# Side-chain swaps in a minibinder against a bacterial CheW-like domain-containing protein

The target is a bacterial CheW-like domain-containing protein.

Target sequence: MEIVENNEEIKGKQISKQLCGFKIKGDYYAVSVLDVQEVIKPHSLTPVPLSPDYVKGLINLRGQIVTSISLRRLFKMDDATEADHMNIIVRSGDSLYALMVDEILDVIDVEEQTYENIPDTINEEIKKYINGVHKLENHLLILLDLEKVLTVDI

Starting binder sequence: GEITRRMMEEYRRLYENAGSEREKRQIFREAFRYLLSLLEYGSPDSTDEEISLGFRDLEAMLR

The predicted pose of the binder on its target:
């Protein structure tokens, strides 16, 4: 008999037991479902003058202004086409951000024992934005650190 | 739409009545897949905005 659920509440520095998975340029990433407000298709963007290139613009989401962050640009990758992206709306403090990703995956349940510190093989451009990884059966799942992602100058 | 709304109400009821944290996670995962499939493949009874608002309902279940 498995008692997995009782153990998941004890870890004080735990990464969420449920993660929202997504893909960027063929690699697998995730954030905690606790940070995800909603998922939306591409929206019209209002440009922000003088913003960094990873700030793609503002989305008016039912009267809320949401800052759109391109993870491809943040990671120093080429842009995806408009038709190839989805937006994960995340909360940080009192603000909303849209993380532009290539594809949204299912919710993934993870266990602490698959978690590892950041491998040396991870691209240097993204290491500063991640907490660690989960080694899954067929791929590495890279866990983003939203505080680090969203503390870039916006 | 009405079908999507009733499905999300049923997921919420299942979630609230679940007997374990593992069962709650399963229900949440299934509800998320349902909404994501509607966004990806389209819905005859719901607009993209209605489907996206369904994700807000999912997020509220976690509180």
């Amino acid at each position: 008999m498995e008692i997995v659920e009782n153990n998941e509440e004890i870890k004080g520095k735990q990464i969420s037991k449920q993660l929202c998975g997504f893909k960027i340029k063929g690699d697998y990433y995730a954030v905690s479902v606790l940070d995800v407000q909603e998922v939306i298709k591409p929206h019209s963007l209002t440009p922000v003058p003088l913003s960094p290139d990873y700030v793609k613009g503002l989305i008016n989401l039912r009267g809320q202004i949401v800052t759109s962050i391109s993870l491809r640009r943040l990671f120093k990758m080429d842009d995806a086409t408009e038709a190839d992206h989805m937006n994960i709306i995340v909360r940080s403090g009192d603000s909303l951000y849209a993380l532009m990703v290539d594809e949204i995956l299912d919710v993934i349940d993870v266990e602490e024992q698959t978690y590892e510190n950041i491998p040396d093989t991870i691209n240097e451009e993204i290491k500063k934005y991640i907490n660690g990884v989960h080694k899954l059966e067929n791929h590495l799942l890279i866990l983003l650190d939203l505080e680090k992602v969203l503390t870039v100058d916006i | 739409g009405e079908i999507t709304r009733r499905m999300m109400e049923e997921y919420r009821r299942l979630y609230e009545n679940a007997g374990s944290e593992r069962e709650k996670r399963q229900i949440f995962r299934e509800a998320f897949r349902y909404l994501l499939s509607l966004l990806e493949y389209g819905s005859p009874d719901s607009t993209d905005e209605e489907i996206s608002l369904g994700f807000r309902d999912l997020e509220a279940m976690l509180r």

All structures and binding outcomes here are computed predictions, not measurements.

Design 1. Flag on the binder swaps p.Asp48Ile, p.Phe55Lys and p.Arg63Lys: a large predicted loss of affinity. In the starting binder, Asp48 on helix 3 forms a salt bridge with target Lys41, Phe55 rests against target Glu38 and Val39, and the terminal Arg63 lies near target Arg91. The variant cannot be placed reliably on the target. Removing the salt bridge and putting a charge in place of a packing ring could both contribute. The starting sequence remains the working design.

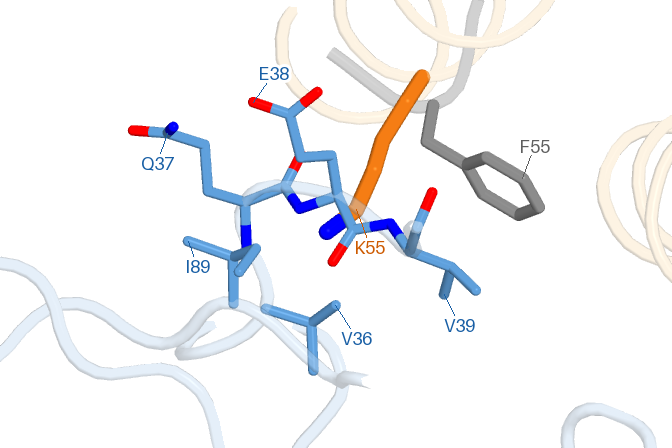
Binder p.Phe55Lys overlaid on the earlier pose, with the old side chain gray, the new one orange and target residues, including Glu38 and Val39, blue. Only one of the repeated predictions is pictured each time, with dashes for its possible hydrogen bonds; the discussion ignores those that don't recur across predictions.

Design 2. Together, p.Phe28Leu and p.Arg33Tyr are predicted to weaken binding greatly. Both sit on binder helix 2, where Phe28 covers target Val33 and Val107 and Arg33 pairs with target Asp106. Leucine offers less nonpolar surface, and tyrosine cannot form a salt bridge. With no dependable model of the new complex, either explanation is only an inference. Neither swap is kept.

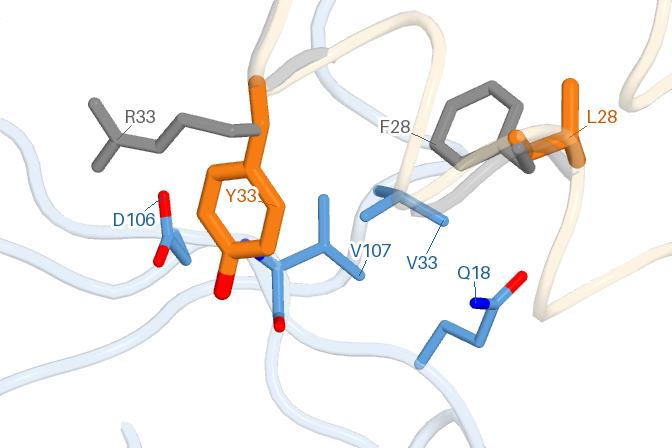
Binder p.Phe28Leu and p.Arg33Tyr overlaid on the earlier pose, beside target Val33, Asp106 and Val107.

Design 3. The predicted outcome of p.Glu49Arg and p.Leu53Tyr for engagement of the target is a loss. Both helix 3 positions touch target Arg62 before and after the swaps, but position 49 now brings a positive charge next to it, which suggests repulsion. Nearby, binder Ser52 shifts its hydrogen bond from the backbone of target Val39 to target Glu38. The working design stands.

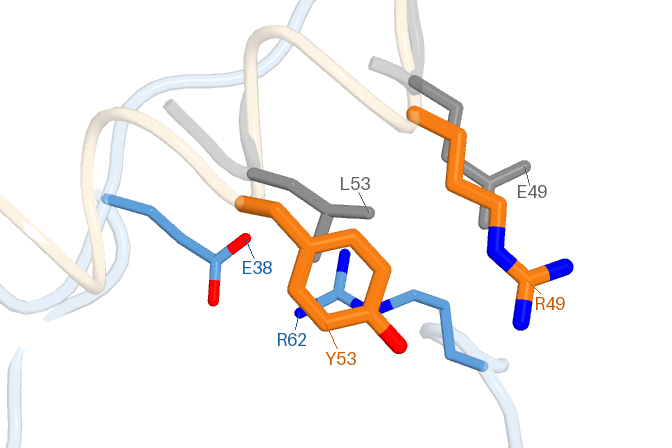
Binder p.Glu49Arg and p.Leu53Tyr with target Glu38 and Arg62.

Design 4. Flag on p.Glu21Arg, p.Asp48Ala and p.Phe55Asp: a steep drop in predicted affinity. Binder Glu21 has no lasting contact with the target, so the other two positions are likelier causes. Alanine cannot maintain the salt bridge to target Lys41, and aspartate would replace a ring with a negative charge beside target Glu38. No convincing bound arrangement emerges, and the swaps are dropped.

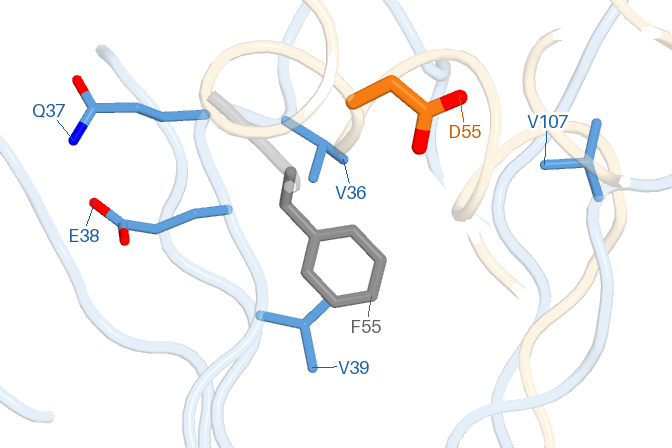
Binder p.Phe55Asp overlaid on the earlier pose, near target Gln37, Glu38 and Val39.

Design 5. The pair p.Arg33Leu and p.Leu39Glu sharply weakens modelled binding. Binder Leu39, on helix 2, nestles among target Val39, Lys41 and Met86 and makes a backbone hydrogen bond to that lysine. Glutamate would probably pay a price for shedding water in this largely nonpolar setting, while leucine at 33 gives up the salt bridge to target Asp106. The binder's placement becomes uncertain, and both swaps are discarded.

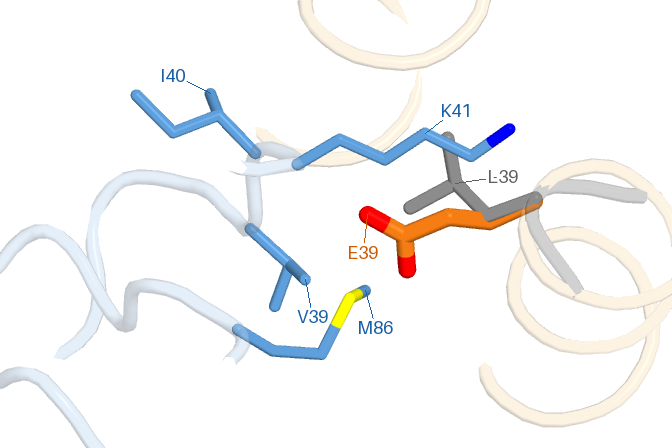
Binder p.Leu39Glu overlaid on the earlier pose, among target Val39, Lys41 and Met86.

Design 6. For p.Glu21Asp, p.Arg29Glu and p.Leu53Gln, the computed outcome is a large loss of engagement. Binder Arg29 lies across target Val107 and forms a salt bridge with target Asp109, so reversing its charge plausibly turns attraction into repulsion. Binder Leu53, which touches target Arg62, becomes polar at the same time. The complex is too uncertain to show new contacts, and the working design is unchanged.

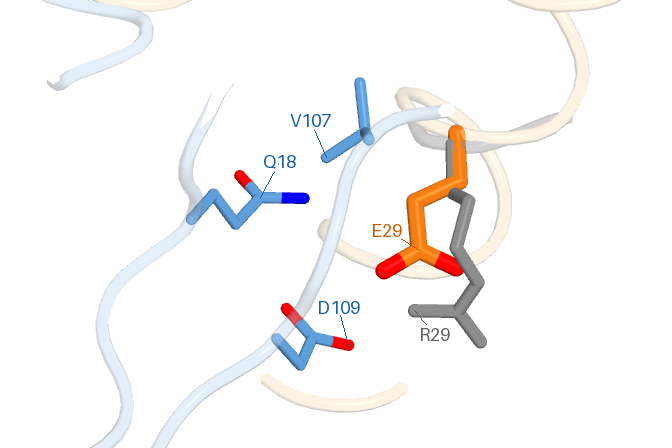
Binder p.Arg29Glu with target Gln18, Val107 and Asp109.

Design 7. Flag on p.Phe55Met and p.Leu62Val: much lower predicted affinity. Binder Phe55 meets target Glu38 and Val39, while binder Leu62, at the end of helix 3, meets target Val33 and Leu34. Both replacements stay hydrophobic, yet no reliable binding position is found. Altered shape may matter, but the contacts do not explain so large an effect. The swaps are left behind.

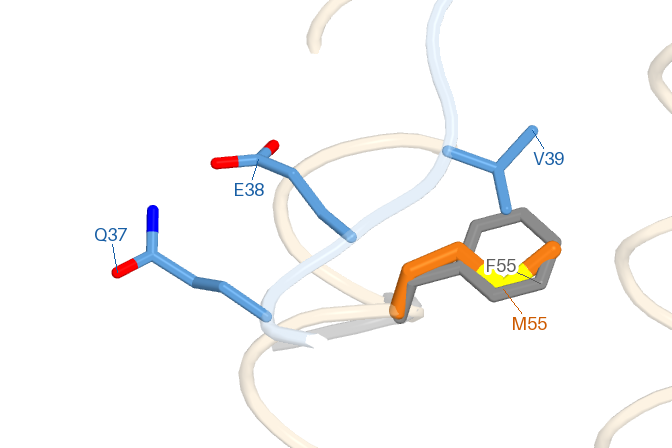
Binder p.Phe55Met overlaid on the earlier pose, against target Gln37, Glu38 and Val39.

Design 8. Combining p.Phe28Leu, p.Arg33Tyr and p.Glu40Arg is expected to weaken binding. Binder Leu28 keeps target Val33 but loses Val107, and binder Tyr33 touches target Asp106 without the former salt bridge. At binder position 40, glutamate only grazes target Ile104, whereas arginine hydrogen-bonds to its backbone. The loss is milder than in design 2, which differs only at 40, so Arg40 appears to help in this background. None of the three is carried forward.

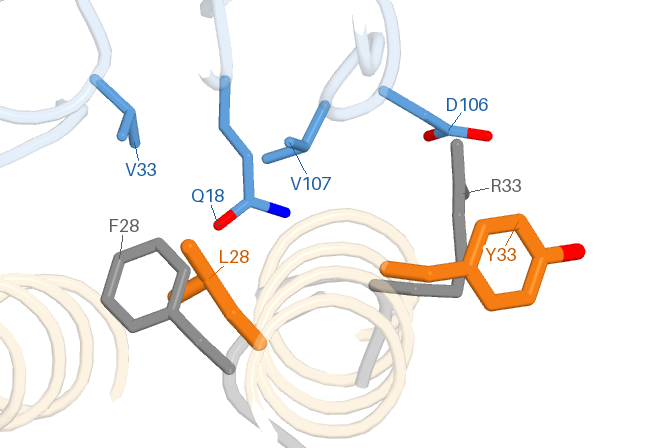
Binder p.Phe28Leu and p.Arg33Tyr with target Val33, Asp106 and Val107.

Design 9. The modelled outcome of p.Arg25Lys, p.Leu36Trp and p.Arg56Tyr is a severe loss of engagement. In the working design, Arg25 engages target Gln18 and Asp109, Leu36 sits against target Ile104, and Arg56 lies along target Gln37 and Glu38. Tryptophan may be too bulky at 36, and lysine may not reproduce arginine's reach at 25. The variant has no trustworthy placement, and no single swap can be blamed. The working design stays.

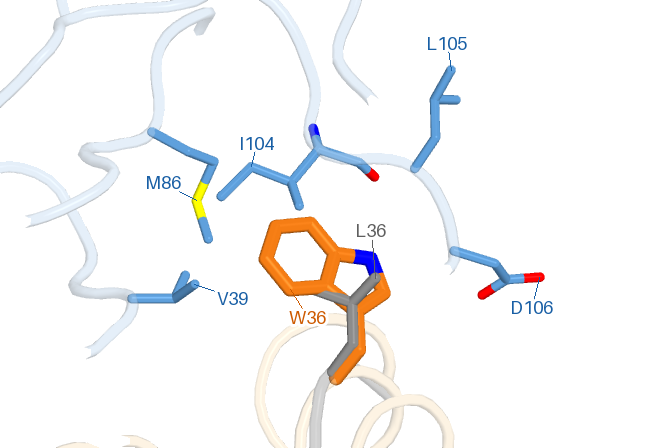
Binder p.Leu36Trp overlaid on the earlier pose, near target Val39, Met86 and Ile104.

Design 10. Flag on p.Arg29Asn, p.Arg56Thr and p.Glu59Asn: a predicted affinity gain. Binder Thr56 removes a positive charge near target Arg62 and hydrogen-bonds to target Glu38 and the Gln37 backbone. Binder Asn59 gives up a salt bridge with target Arg91 for hydrogen bonds to the backbone of target Leu34 and Val36. On helix 2, Asn29 trades a salt bridge for hydrogen bonds to target Gln18 and Asp109. The new bonds and reduced repulsion may outweigh the losses, which include some packing by binder Phe28 and Phe32. All three swaps enter the working design.

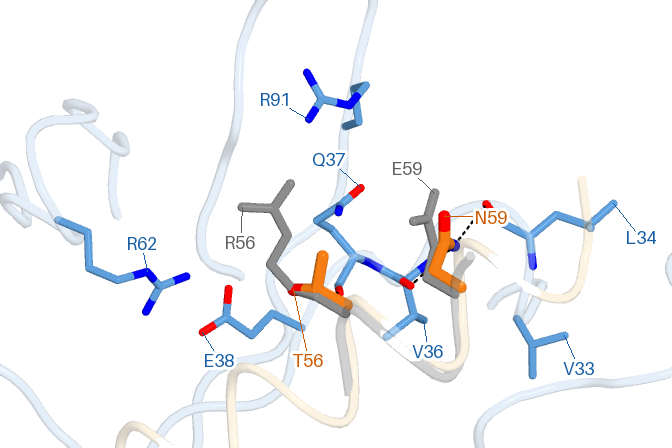
Binder p.Arg56Thr and p.Glu59Asn with target Leu34, Val36, Gln37, Glu38, Arg62 and Arg91.

Design 11. Adding p.Leu53Asp and p.Leu62Val greatly weakens predicted binding. Aspartate might seem a natural partner for target Arg62, but it lacks the nonpolar surface that leucine lays against that side chain. Valine also shortens the binder's reach toward target Val33 and Leu34. Lost packing is a reasonable guess, although the new complex is too poorly defined to confirm it. Design 10 remains the working design.

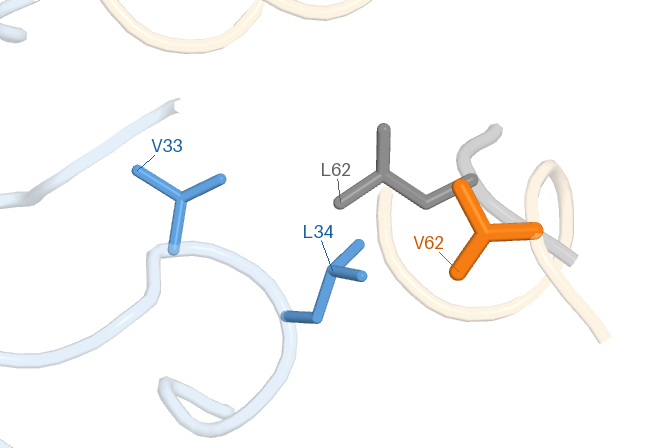
Binder p.Leu62Val with target Val33 and Leu34.

Design 12. The predicted outcome of p.Thr56His and p.Asn59Phe for engagement of the target is an improvement. Both helix 3 positions exchange hydrogen bonds for ring packing: His56 lies on target Gln37 and Glu38, and Phe59 spreads over target Val33, Val36, Gln37 and Glu38. Binder Phe32 gains contact with target Ile104 and Asp106, while binder Arg33, Leu39 and Glu49 lose some packing. This patch seems to favor broad coverage over the earlier polar bonds. Both swaps are kept.

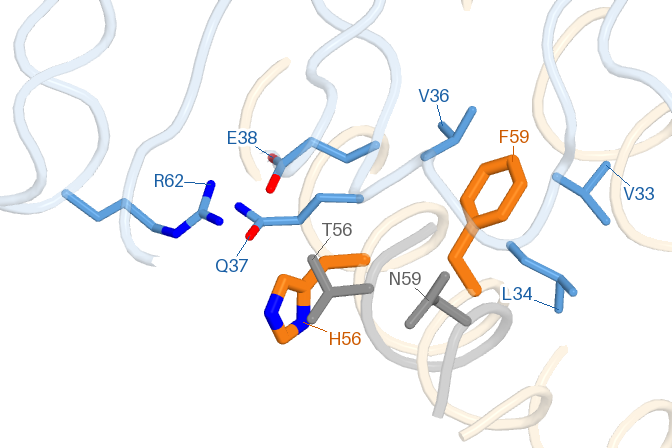
Binder p.Thr56His and p.Asn59Phe with target Val33, Val36, Gln37 and Glu38.

Design 13. Flag on p.Arg13Asp, p.Asn29Arg and p.His56Tyr: a computed gain in affinity. Binder Arg29 restores the salt bridge to target Asp109, and its neighbor Phe28 regains target Val107. Binder Tyr56 covers target Gln37 and Glu38, as histidine does, so tyrosine here is compatible with a gain despite its presence in design 9. Position 13, on helix 1, makes no steady target contact in either form. The salt bridge is a plausible contributor, but it is not tested alone. This becomes the working design.

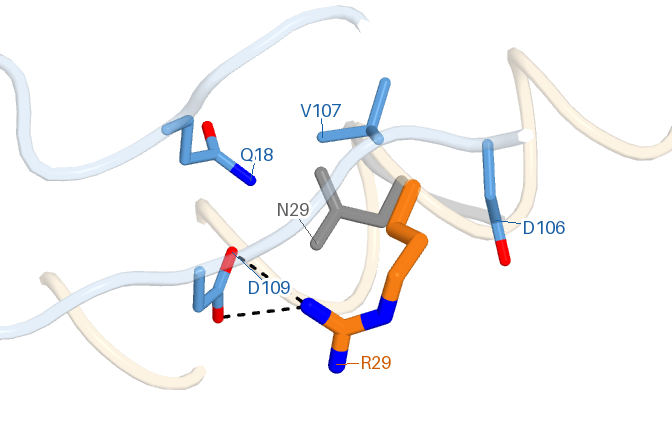
Binder p.Asn29Arg with target Gln18, Val107 and Asp109.

Design 14. The swaps p.Arg29Pro, p.Leu39Ala and p.Glu49Leu are predicted to weaken binding. Binder Pro29 still touches target Val107 but cannot pair with Asp109, and proline tends to strain a helix. Binder Ala39 retains contact with target Lys41 while losing the hydrogen bond to it and the contact with target Met86. Closer packing of binder Leu49 on target Arg62 apparently does not compensate. The swaps are not retained.

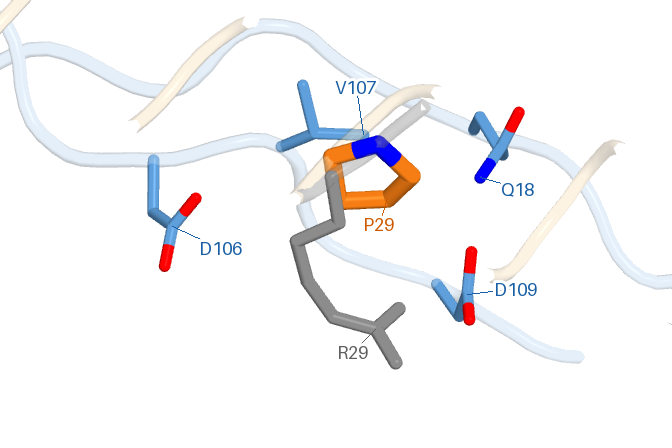
Binder p.Arg29Pro with target Gln18, Val107 and Asp109.

Design 15. With p.Phe32Gly, p.Glu49Asp and p.Phe55Ile, the expected outcome is a large loss of engagement. Binder Phe32 spans target Cys20, Ile104, Asp106 and Val107, and glycine removes that whole side chain while tending to loosen helices. Isoleucine at 55 presents a different shape to target Glu38 and Val39. Binder Glu49 only brushes target Arg62, so its swap probably matters less. No credible complex results, and design 13 stays in place.

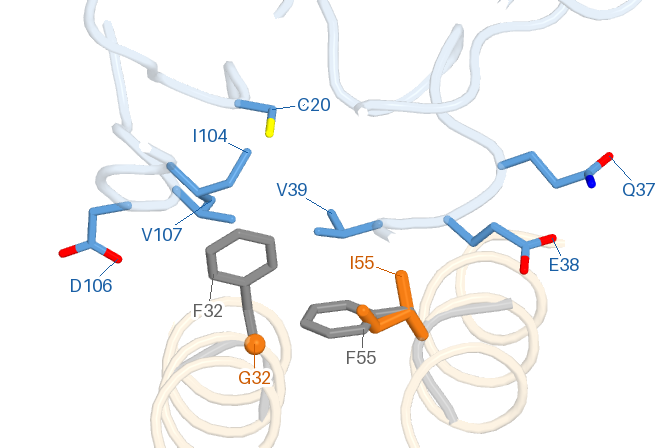
Binder p.Phe32Gly and p.Phe55Ile overlaid on the earlier pose, with target Cys20, Glu38, Val39, Ile104 and Val107.

Design 16. Flag on p.Phe55Lys, p.Tyr56Thr and p.Arg63Trp: a major predicted affinity loss. Binder Lys55 and Thr56 merely skim the target strand from Gln37 to Val39, where the two rings pack in the working design, and binder Leu53 loses target Arg62. Binder Trp63 replaces a like-charge encounter with packing on target Arg91, which seems too little to offset the looser fit. The working design is retained.

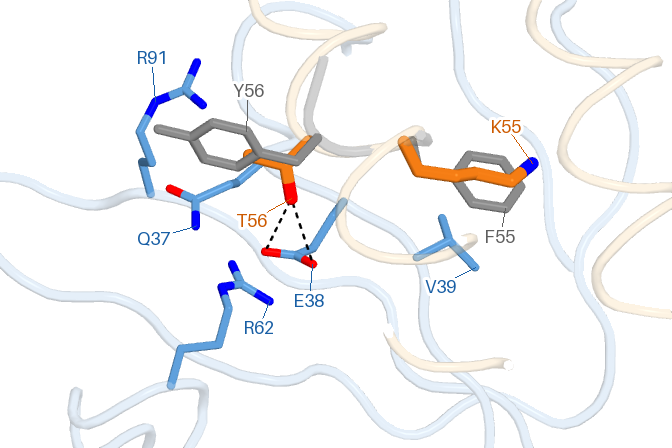
Binder p.Phe55Lys and p.Tyr56Thr with target Gln37, Glu38, Val39 and Arg62.

Design 17. Together, p.Arg29Lys, p.Phe55Leu and p.Leu62Val leave predicted binding about the same. Binder Lys29 preserves the contact with target Val107 and the salt bridge to Asp109, and binder Leu55 still lies against target Glu38 and Val39. Binder Val62 hardly reaches target Val33 and Leu34. Its tolerance here suggests that the companion swaps matter in designs 7 and 11, although the backgrounds differ. These swaps are not adopted.

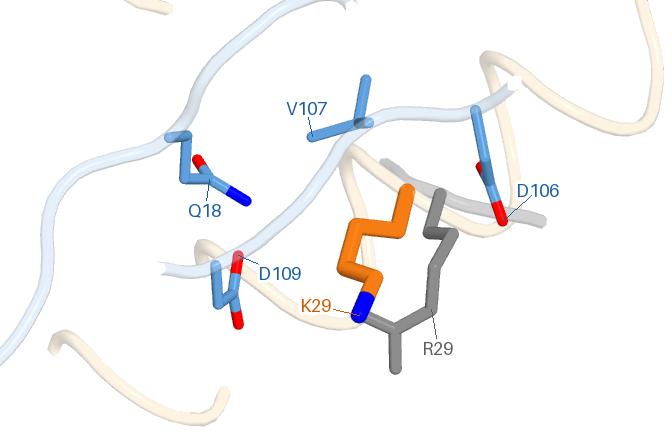
Binder p.Arg29Lys with target Gln18, Val107 and Asp109.

Design 18. The computed outcome of p.Arg29Lys, p.Phe32Tyr and p.Phe59Gln for engagement is a large loss. Binder Gln59 hydrogen-bonds to the backbone of target Leu34 but gives up the ring's broad packing, and binder Tyr32 loses target Ile104. Neither Lys29 nor Arg25 of the binder now forms a salt bridge with target Asp109. Because lysine keeps that bridge in design 17, the other swaps may be shifting the fit. The working design does not change.

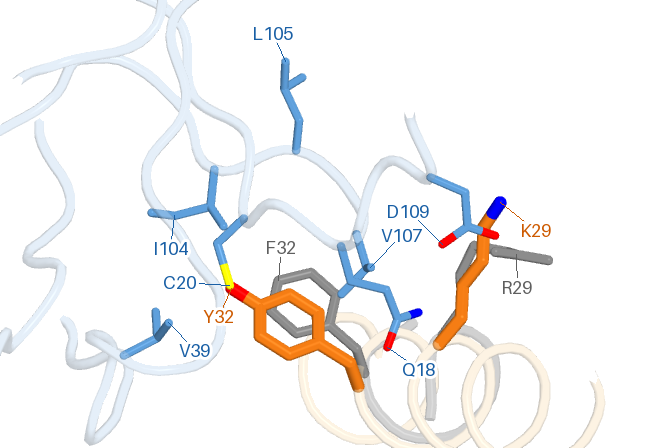
Binder p.Phe32Tyr and p.Arg29Lys with target Cys20, Ile104, Val107 and Asp109.

The best design overall is design 13, which has a confidently modelled interface and is predicted to bind far better than the start. Its net changes are p.Arg13Asp, p.Arg56Tyr and p.Glu59Phe.

Final binder sequence: GEITRRMMEEYRDLYENAGSEREKRQIFREAFRYLLSLLEYGSPDSTDEEISLGFYDLFAMLR

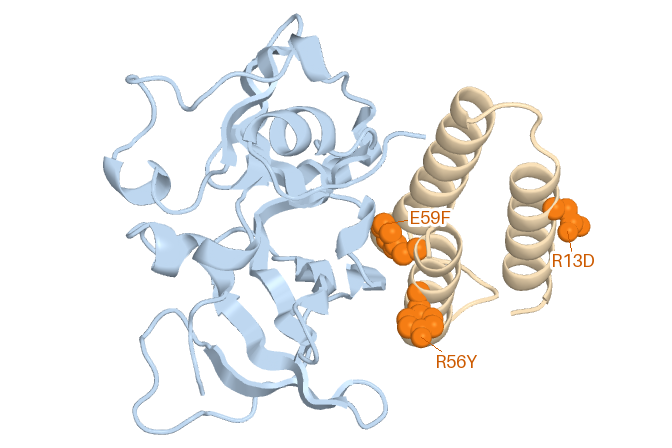
The whole final complex, with the target pale blue, the binder pale orange and side chains that differ from the start as orange spheres.

On binder helix 2, the predictions favor nonpolar packing flanked by positive charge. Phe28, Phe32 and Leu36 cover target Cys20, Val33, Ile104 and Val107, and binder Leu39 reaches target Lys41 and Met86. Binder Arg25 and Arg29 pair with target Asp109, and binder Arg33 with target Asp106. Position 29 also accepts lysine or asparagine in some combinations.

On binder helix 3, they favor broad side chains along the target stretch from Val33 to Val39: phenylalanine or possibly leucine at 55, with aromatic rings at 56 and 59. Binder Asp48 supplies an acid for target Lys41, and binder Leu53 a nonpolar surface for target Arg62.

Because the swaps come in groups, the cautions are inferences. The predictions favor binders that avoid charge at 55, an acid or proline at 29, a positive charge facing target Arg62, smaller or polar replacements at 32, 39 and 53, and the exchange of the ring at 59 for a polar side chain.